How do you grip a protein surface where the greasy patches are scattered among charges? This site on a bacterial deaminase is built from helices and loops, with leucine, isoleucine and phenylalanine lying between glutamates and arginines. An antibody has to cover the nonpolar parts without stranding the charged groups away from water or a partner.

The target sequence is: MSAPIGPYSPIVRAGSLVVTSGQLGILPSETGPVLVEGGTSAQLRQALANALELLSSEALRIEDVIKATVFLVDMSEFANVNEVWIEFFAGHRPARTAIGVSALPLGASIEIELWAVDPSESSI

The starting antibody Fv is: VH: EVQLVESGGGLVQPGGSLRLSCAASGFTFSDYWMHWVRQAPGKGLEWVAVVLPFNGITNYADSVKGRFTISADTSKNTAYLQMNSLRAEDTAVYYCSRGKSLGTGGADYWGQGTLVTVSS VL: DIQMTQSPSSLSASVGDRVTITCRASQDILIFLAWYQQKPGKAPKLLIYSATYLQSGVPSRFSGSRSGTDFTLTISSLQPEDFATYYCQQLNYNPYAVTFGQGTKVEIK

Here is the predicted structure of the unmutated complex.
């Protein structure tokens, strides 16, 4: 699980609600986190994989995600974002906001955050 | 109900060609990764190829790259495996399977398999 | 390329035994590992996905766990219908690719 790069928690639980911090397309390395090669699509694949690892630490799955926010530096990449989205979410459709931004940490091209609801905590 | 039905297997000589079909039903075909996985007699499972019908992205195992082509026809909900330049080591039962998604991983539905025999 | 080393290649066990099968990945694959059961003449059946999650309809005696790049399938109390061959499968997501372990045949003692 990737360590945070600042003073924040990567994932927080409040009852049945579980939220991630913004996730980047990074991998650990000997010199600290590095962005994956391959542009926005590769960074999004890695960011989603990192977010899913965080959710799994709370016993949650991609189907438990109810809201996603996508921060994208180059809005011309929006179609590529949608293609990667289908790769990961398949038929599951969380609410989604996508917004253009001027810059992201580490010079990343995309950042995501996920909100999930734990069905075992809200059953009844 | 999700169903996957393979067809097109048979006996073929080395160097020959064969096209397998996987007819899918019971789900939104374009949204799911479709795989071909083969199993030689008495051997383990070997992944062959994948396609995502939504955008047509594909990938192949090194053992078949350049000889096999996977494709999908969303109007027919059918995945295909075109196999060219067949070799004896391609002899196997070929399964079609549905990948759940990258987010969940694994293949939750499999067809019955179709036998391909490459023999002189 | 990611290599999956599955062990053991076979084992003998009795009904009621606890059975453990392992797969080791050659690099970090996060949670992207699945386990399958296959009986002779049948297609594989998904047991565990995303390392630890039980597929719908699979008995709770099956469980998966992860420690770094080491993944374990456990059958807590072996039943007669559990004699089969088991495979792990990694999913590489960037780019998409799949690798199966070599398989573990579980035989009646």
């Amino acid at each position: 699980m990737s360590a945070p790069i600042g003073p924040y928690s990567p994932i927080v639980r409040a009852g049945s609600l579980v939220v991630t911090s913004g996730q980047l397309g990074i991998l650990p390395s000997e010199t600290g986190p590095v962005l994956v090669e391959g542009g926005t699509s590769a960074q999004l694949r890695q960011a989603l994989a990192n977010a899913l690892e965080l959710l799994s630490s709370e016993a949650l799955r991609i189907e438990d995600v109810i809201k996603a926010t996508v921060f994208l530096v180059d809005m011309s990449e929006f179609a590529n974002v949608n293609e990667v989205w289908i790769e990961f979410f398949a038929g599951h459709r969380p609410a989604r906001t996508a917004i253009g931004v001027s810059a992201l940490p580490l010079g990343a091209s995309i950042e995501i955050e996920l909100w999930a609801v734990d069905p075992s905590e809200s059953s009844i | 109900e999700v169903q996957l039905v393979e067809s097109g297997g048979g006996l073929v000589q080395p160097g020959g060609s064969l096209r397998l079909s996987c007819a899918a039903s019971g789900f939104t075909f374009s949204d799911y990764w479709m795989h071909w996985v083969r199993q030689a007699p008495g051997k383990g499972l070997e992944w062959v190829a994948v396609v995502l019908p939504f955008n047509g992205i594909t990938n192949y195992a090194d053992s078949v790259k350049g000889r096999f082509t996977i494709s999908a026809d969303t109007s027919k909900n059918t995945a295909y495996l075109q196999m060219n330049s067949l070799r004896a080591e391609d002899t196997a039962v070929y399964y079609c399977s549905r990948g759940k998604s990258l987010g969940t991983g694994g293949a939750d539905y499999w067809g019955q398999g179709t036998l391909v025999t490459v023999s002189s | 390329d990611i290599q999956m080393t599955q062990s053991p290649s076979s084992l003998s066990a009795s009904v009621g035994d606890r059975v453990t099968i392992t797969c080791r990945a050659s690099q970090d694959i996060l949670i992207f590992l699945a386990w399958y059961q296959q009986k002779p003449g049948k297609a594989p059946k998904l047991l565990i996905y995303s390392a630890t999650y039980l597929q719908s309809g699979v008995p709770s005696r099956f469980s998966g766990s992860r420690s770094g790049t080491d993944f374990t399938l456990t059958i807590s109390s072996l039943q007669p219908e559990d004699f089969a061959t088991y495979y792990c499968q990694q999913l590489n997501y960037n780019p998409y690719a799949v690798t199966f372990g070599q398989g573990t045949k579980v035989e009646i003692k």

Numbering runs sequentially along each chain and follows no antibody scheme. Binder residues carry a VH or VL label, and unlabelled residues belong to the target. All structures and binding effects here come from computation rather than measurement. Each variant is made from the best design so far, the incumbent, and compared with it.

The first variant combines VH W33N/F54R/G103L with VL L30Y. VH W33 and VH G103 hydrogen-bond to the backbones of E87 and F88 respectively, VH F54 rests on E83 and I86, and VL L30 lies against A49 and E53. The predicted result for binding is a large loss relative to the incumbent. No reliable bound structure emerges, so the damage cannot be traced to any one edit.

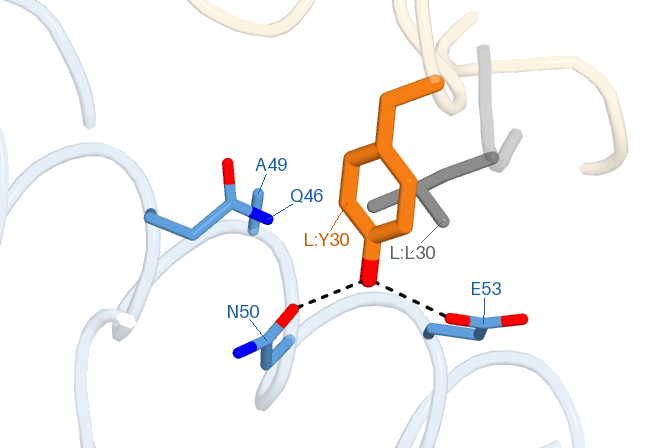
VL L30Y near Q46, A49, N50 and E53, with the old side chain gray, the new one orange and target residues blue. Here and below, any dashes link polar atoms that lie close in one sampled model; the discussion ignores those that don't recur across predictions.

VH L102Y changes a CDR-H3 leucine that nestles against E87 and F88 and shares a backbone hydrogen bond with E87. The edit is predicted to be unfavorable for binding. Tyrosine still touches both residues, but that bond disappears, along with the bond from VH G103 to F88 and the contact of VH N55 with E83. The larger ring probably pushes the loop out of register.

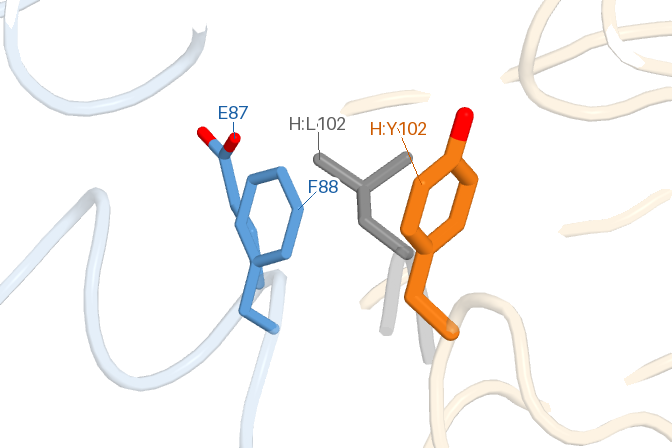
VH L102Y beside E87 and F88.

VL L30F/Y53T replaces the leucine on A49 and E53 and a tyrosine that lies against A59 and R61 while bonding to the L60 backbone. Introduce the pair and what you get is a steep decline in predicted binding. The antibody cannot be placed with confidence, leaving no contacts to explain why.

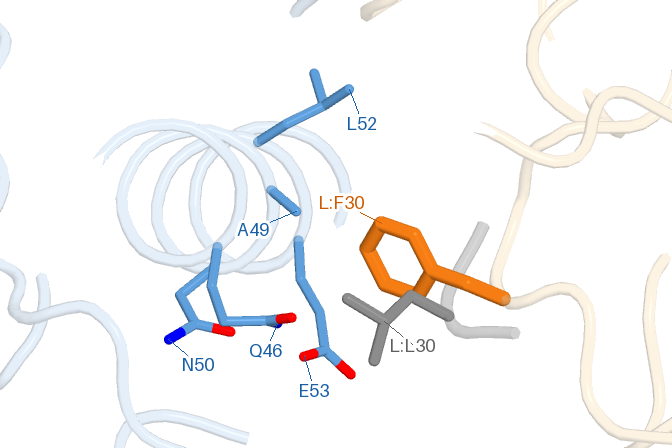
VL L30F among Q46, A49, N50, L52 and E53.

VH S101H swaps out a serine that hydrogen-bonds to the F88 backbone. The model says this greatly weakens the interface. Histidine leans on I62 and E63 instead, and both VH 101 and VH G103 lose their bonds to F88. Its ring seems too bulky to let the loop sit close.

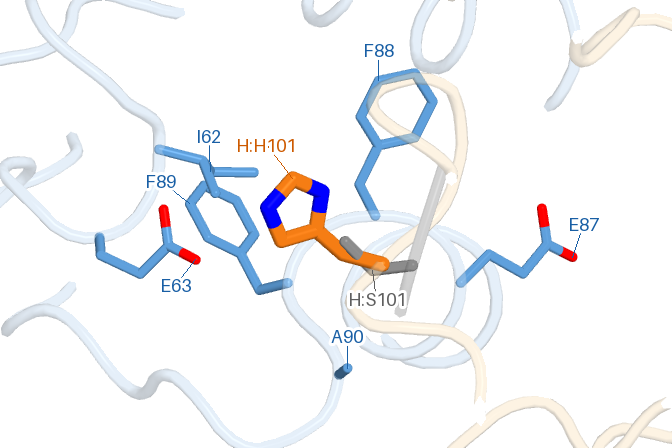
VH S101H with I62, E63 and the stretch from E87 to A90.

Next, VH Y32H comes with VL I31P/P95Y/Y96P. VH Y32 covers A90 and VL I31 covers L52 and S56, while VL P95 and VL Y96 make no lasting contact. This variant is expected to bind less tightly than the incumbent. VH H32 only grazes A90 and G91, VL P31 just reaches S56, and the two CDR-L3 positions remain unengaged. Thinner packing is a plausible cause, although VH S101 gains some against F88.

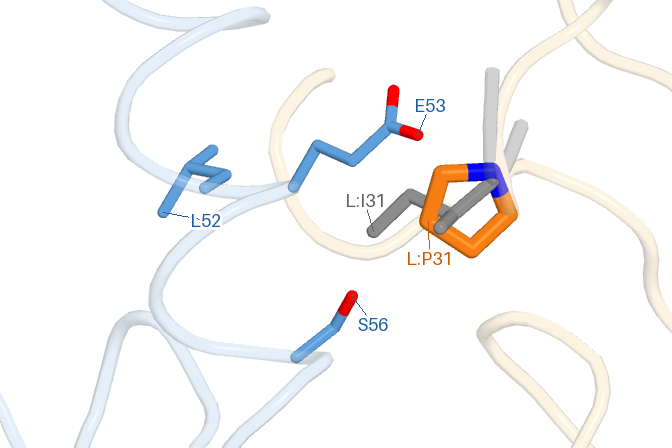
VL I31P next to L52, E53 and S56.

VH M34I/F54K/S101N is paired with VL Y93F. VH M34 has no regular target partner, VH F54 sits on E83 and I86, VH S101 bonds to F88, and VL Y93 lies over Q46 and A49, hydrogen-bonding to Q46. The computed outcome is a strongly destabilized complex. Without a trustworthy bound structure, the missing ring, the missing hydroxyl and the enlarged CDR-H3 residue all remain suspects.

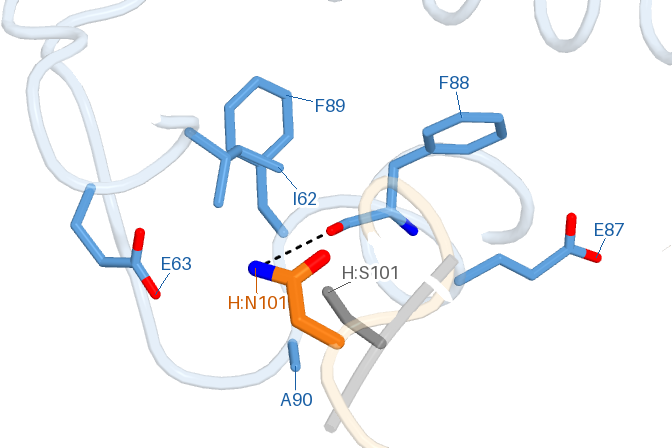
VH S101N near I62, E63, E87, F88 and A90.

VH L102Q puts a polar side chain in place of the leucine on E87 and F88. Modelled binding shows a large loss against the incumbent. Glutamine hardly reaches either residue, its backbone bond is gone, and VH Y32, VH N55 and VH S101 lose their original contacts. New ones, from VH I57 to E87 and VH S101 to E63, do not compensate. Together with the tyrosine result, this suggests that both leucine's shape and its greasiness matter.

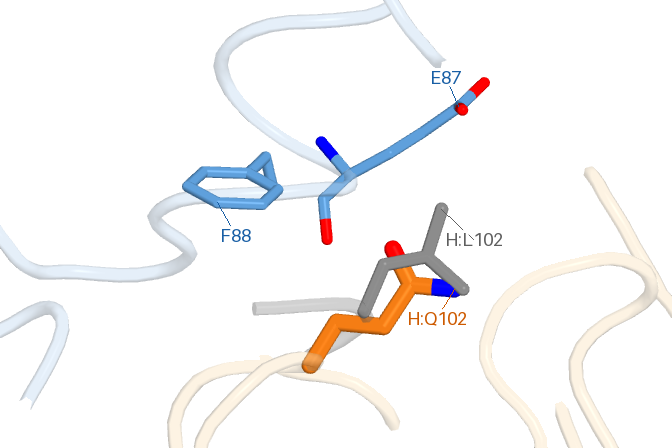
VH L102Q with E87 and F88.

VH D31M exchanges the aspartate that forms a salt bridge with R93 for methionine. The edit is highly unfavorable for predicted binding. No dependable binding mode is found, but a neutral side chain cannot pair with arginine, so that bridge is probably an anchor.

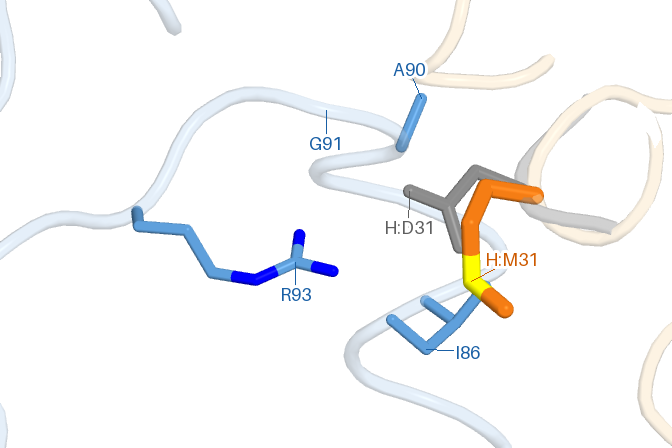
VH D31M laid onto the earlier design's pose, near I86, A90, G91 and R93.

VH L52V shortens a leucine on I86 and E87, while VL Y49W enlarges a framework tyrosine that both touches and hydrogen-bonds to R61. Introduce both and computed binding falls sharply. The complex is too uncertain to inspect, though shorter reach and a lost hydroxyl are each plausible costs.

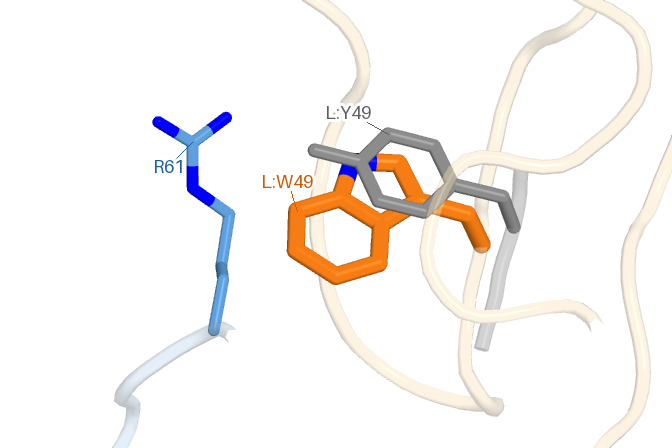
VL Y49W beside R61.

VH F54Y/S101G/G105A comes with VL Y96F. VH F54 contacts E83 and I86 and VH S101 bonds to the F88 backbone, whereas VH G105 and VL Y96 have no consistent contact. The variant is predicted to bind more tightly than the incumbent, and all four edits carry forward.

VH Y54 keeps the same partners, VH G101 only brushes E87, F88 and A90, and VH A105 stays off the target. VL F96 now presses on R45 and E87, and VH K100 gains a salt bridge with E63. Glycine may give CDR-H3 room to settle, and phenylalanine may be easier to bury than tyrosine, but neither effect is isolated.

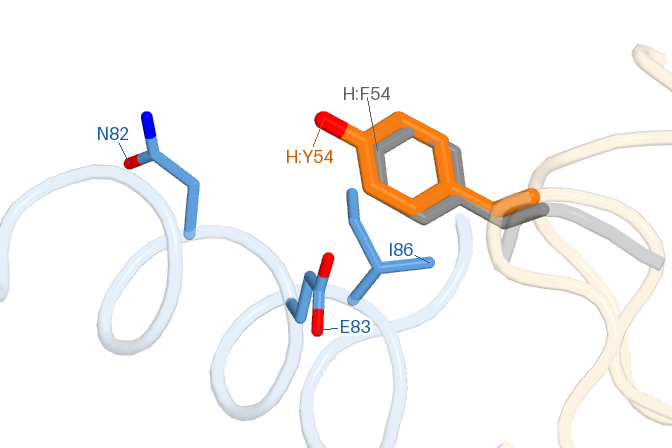
VH F54Y near N82, E83 and I86.

VL P95Y, seen earlier in a combination, now appears alone at a proline with no stable target contact. The predicted outcome is a more stable complex, making this the new incumbent. Tyrosine has no stable contact either, so the interface does not explain the gain. An effect on the shape of CDR-L3 is possible.

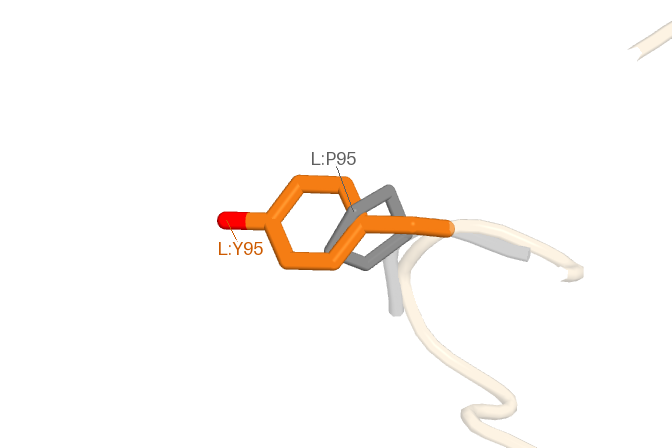
VL P95Y, with no target residue close enough to be drawn.

VH G101R puts arginine where glycine skims E87, F88 and A90. For binding, the computed result is a large loss relative to the incumbent. The antibody shifts, leaving arginine loosely near A3, P28 and E53, while VH Y32 lets go of A90 and G91 and VH L52 leaves I86. As with histidine, there appears to be too little room.

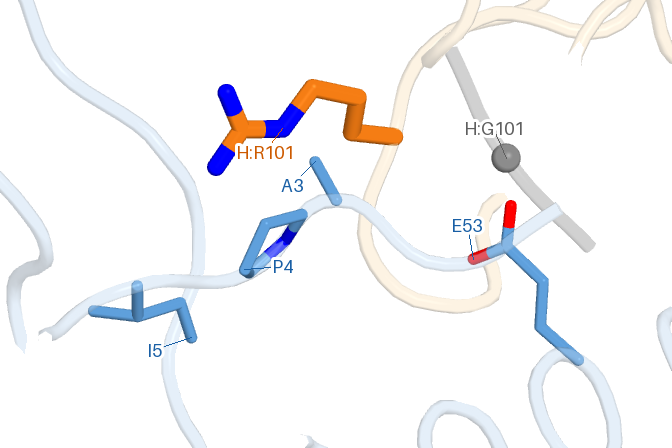
VH G101R with the old binder laid onto the new pose, near A3, P4, I5 and E53.

VH L52S/T104N joins VL L30V/T52S. VH L52 covers I86 and E87, and VL L30 covers A49 and E53. VH T104 lightly touches I62 and E63, as VL T52 does S56. The set is predicted to be strongly unfavorable for binding. Neither serine holds a contact, VL V30 keeps only E53, and VH W33 loses its bond to E87. VH N104 bonds to E63, VH D31 reaches G91 and VL F32 reaches F88, but these gains apparently cannot repay the trimmed side chains.

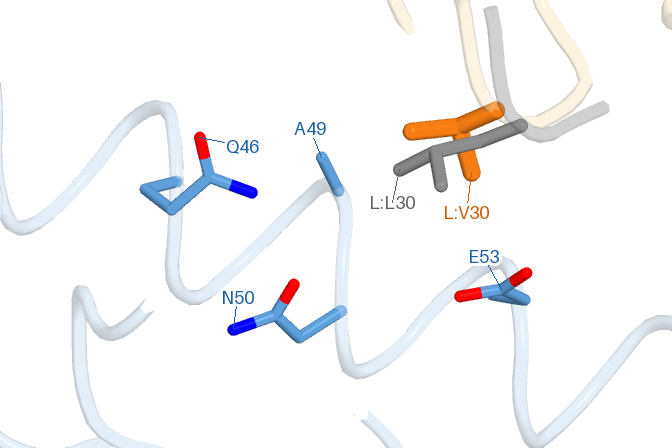
VL L30V with Q46, A49, N50 and E53.

VH Y54F/G99I returns the tyrosine on E83 and I86 to phenylalanine and replaces a glycine that has no persistent contact. Introduce these and what you get is an improvement in predicted binding, so both join the incumbent. The ring keeps its partners, VH I99 does not engage the target, and VH D31 adds packing on A90. Isoleucine might brace the base of CDR-H3, though the two edits cannot be separated.

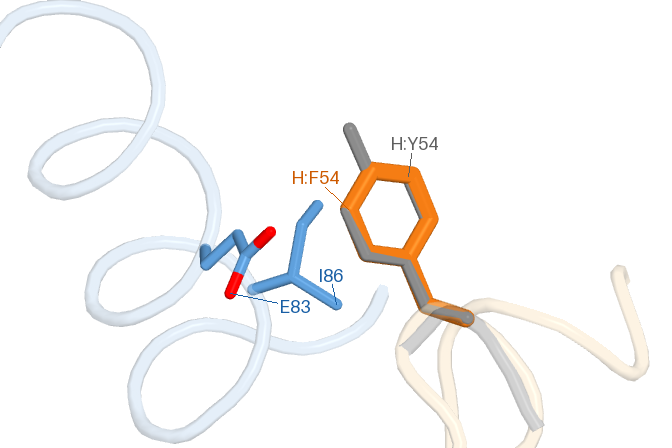
VH Y54F against E83 and I86.

VH D31Q/W33K/I57Y is combined with VL Y53S. VH D31 holds R93 and A90, VH W33 grips E87, VH I57 grazes R45 and E87, and VL Y53 now lies along R61 and bonds to it. The model says the interface is severely weakened. The antibody docks differently, with VH Q31 on A3, VH K33 paired with E53, VH Y57 just reaching S57 and VL S53 unengaged. Removing several anchors at once probably costs it the original arrangement.

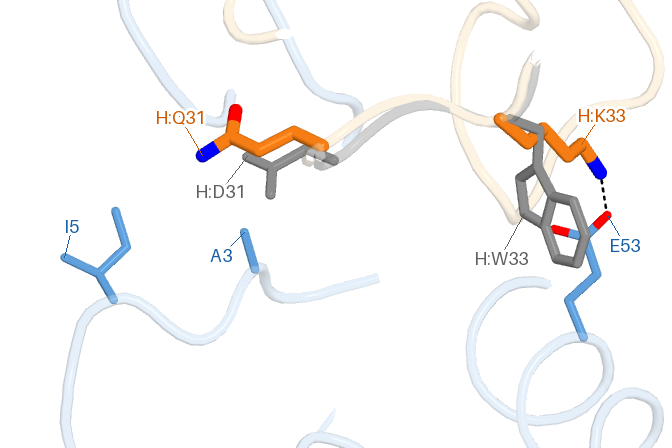
VH D31Q/W33K with the old binder laid onto the new pose, near A3, I5 and E53.

VH G101S with VL Y93K changes the glycine beside F88 and a tyrosine that by now spans R45, Q46, A49 and F88, bonding to Q46. This variant is expected to bind far less tightly than the incumbent. Serine recovers its bond to F88, VL F32 gains contact there, and lysine keeps every partner except R45. These modest changes explain little of so large a drop, although a positive charge near R45 or crowding in CDR-H3 could contribute.

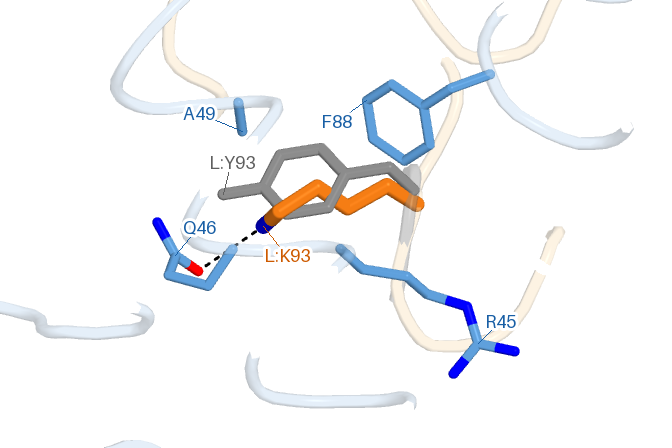
VL Y93K among R45, Q46, A49 and F88.

VH I57T accompanies VL I31L/Y49H/Y53W. VH I57 skims R45 and E87, and VL I31 covers L52, E53 and S56. Both tyrosines touch and hydrogen-bond to R61, with VL Y49 also reaching E63. The modelled outcome is a less stable complex. VH T57 disengages, VL L31 keeps only L52, and VL H49 scarcely meets R61 and E63. VL W53 spreads over A59, L60 and R61, but both hydrogen bonds are gone and the positive VH K100 sits close to R61. Poorer surroundings for that arginine are a likely part of the cost.

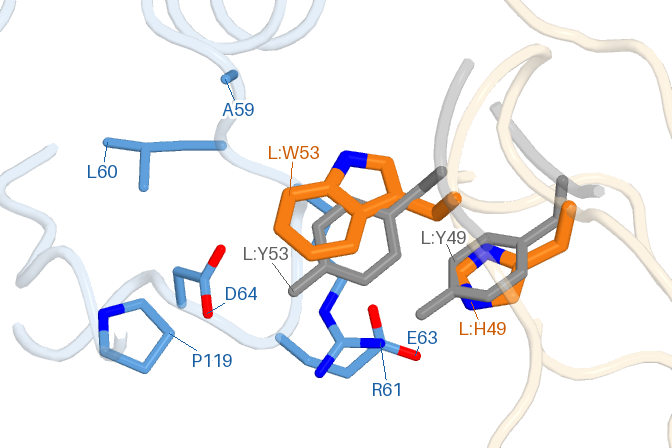
VL Y49H/Y53W near A59, L60, R61, E63, D64 and P119.

The best design overall carries VH G99I/S101G/G105A and VL P95Y/Y96F, with VH F54 back as it began. It is predicted to bind far better than the starting antibody, and its interface is modelled with confidence.

Its sequence is: VH: EVQLVESGGGLVQPGGSLRLSCAASGFTFSDYWMHWVRQAPGKGLEWVAVVLPFNGITNYADSVKGRFTISADTSKNTAYLQMNSLRAEDTAVYYCSRIKGLGTAGADYWGQGTLVTVSS VL: DIQMTQSPSSLSASVGDRVTITCRASQDILIFLAWYQQKPGKAPKLLIYSATYLQSGVPSRFSGSRSGTDFTLTISSLQPEDFATYYCQQLNYNYFAVTFGQGTKVEIK

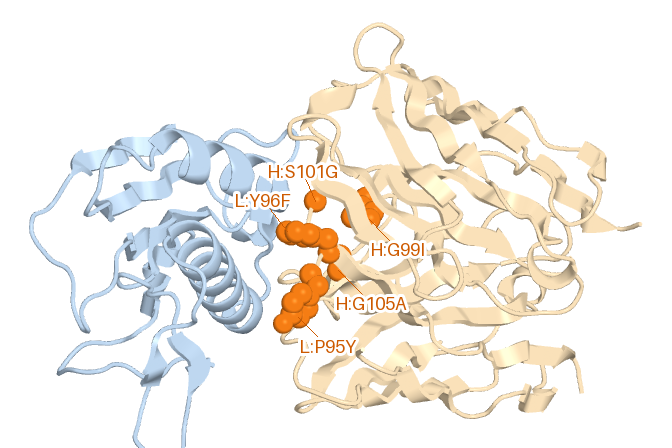
The whole final complex, with the target pale blue, the binder pale orange and side chains that differ from the start as orange spheres.

What does this target want? The predictions favor a close fit around I86, E87 and F88, with VH W33, VH L102 and VH G103 hydrogen-bonding to the target backbone. Leucine suits VH 102 better than tyrosine or glutamine, and a leucine at VH 52 and an aromatic ring at VH 54 complete that patch. VH 101 is best kept tiny. Charges belong where they have partners: VH D31 with R93, VH K100 with E63, and the unedited VL R66 with E53.

On the light chain, where most evidence comes from combined edits, the predictions favor nonpolar VL L30, VL I31 and VL F32 along the helix from A49 to S56, tyrosines at VL 49 and VL 53 to hold R61, and the rings of VL Y93 and VL F96 near R45. They disfavor bulk at VH 101, a neutral residue at VH 31, and combinations that shorten the contacting leucines or trade interface rings for charges. The room for predicted improvement lies mainly in the two CDR3 loops, including positions such as VL 95 that make no steady contact with the target.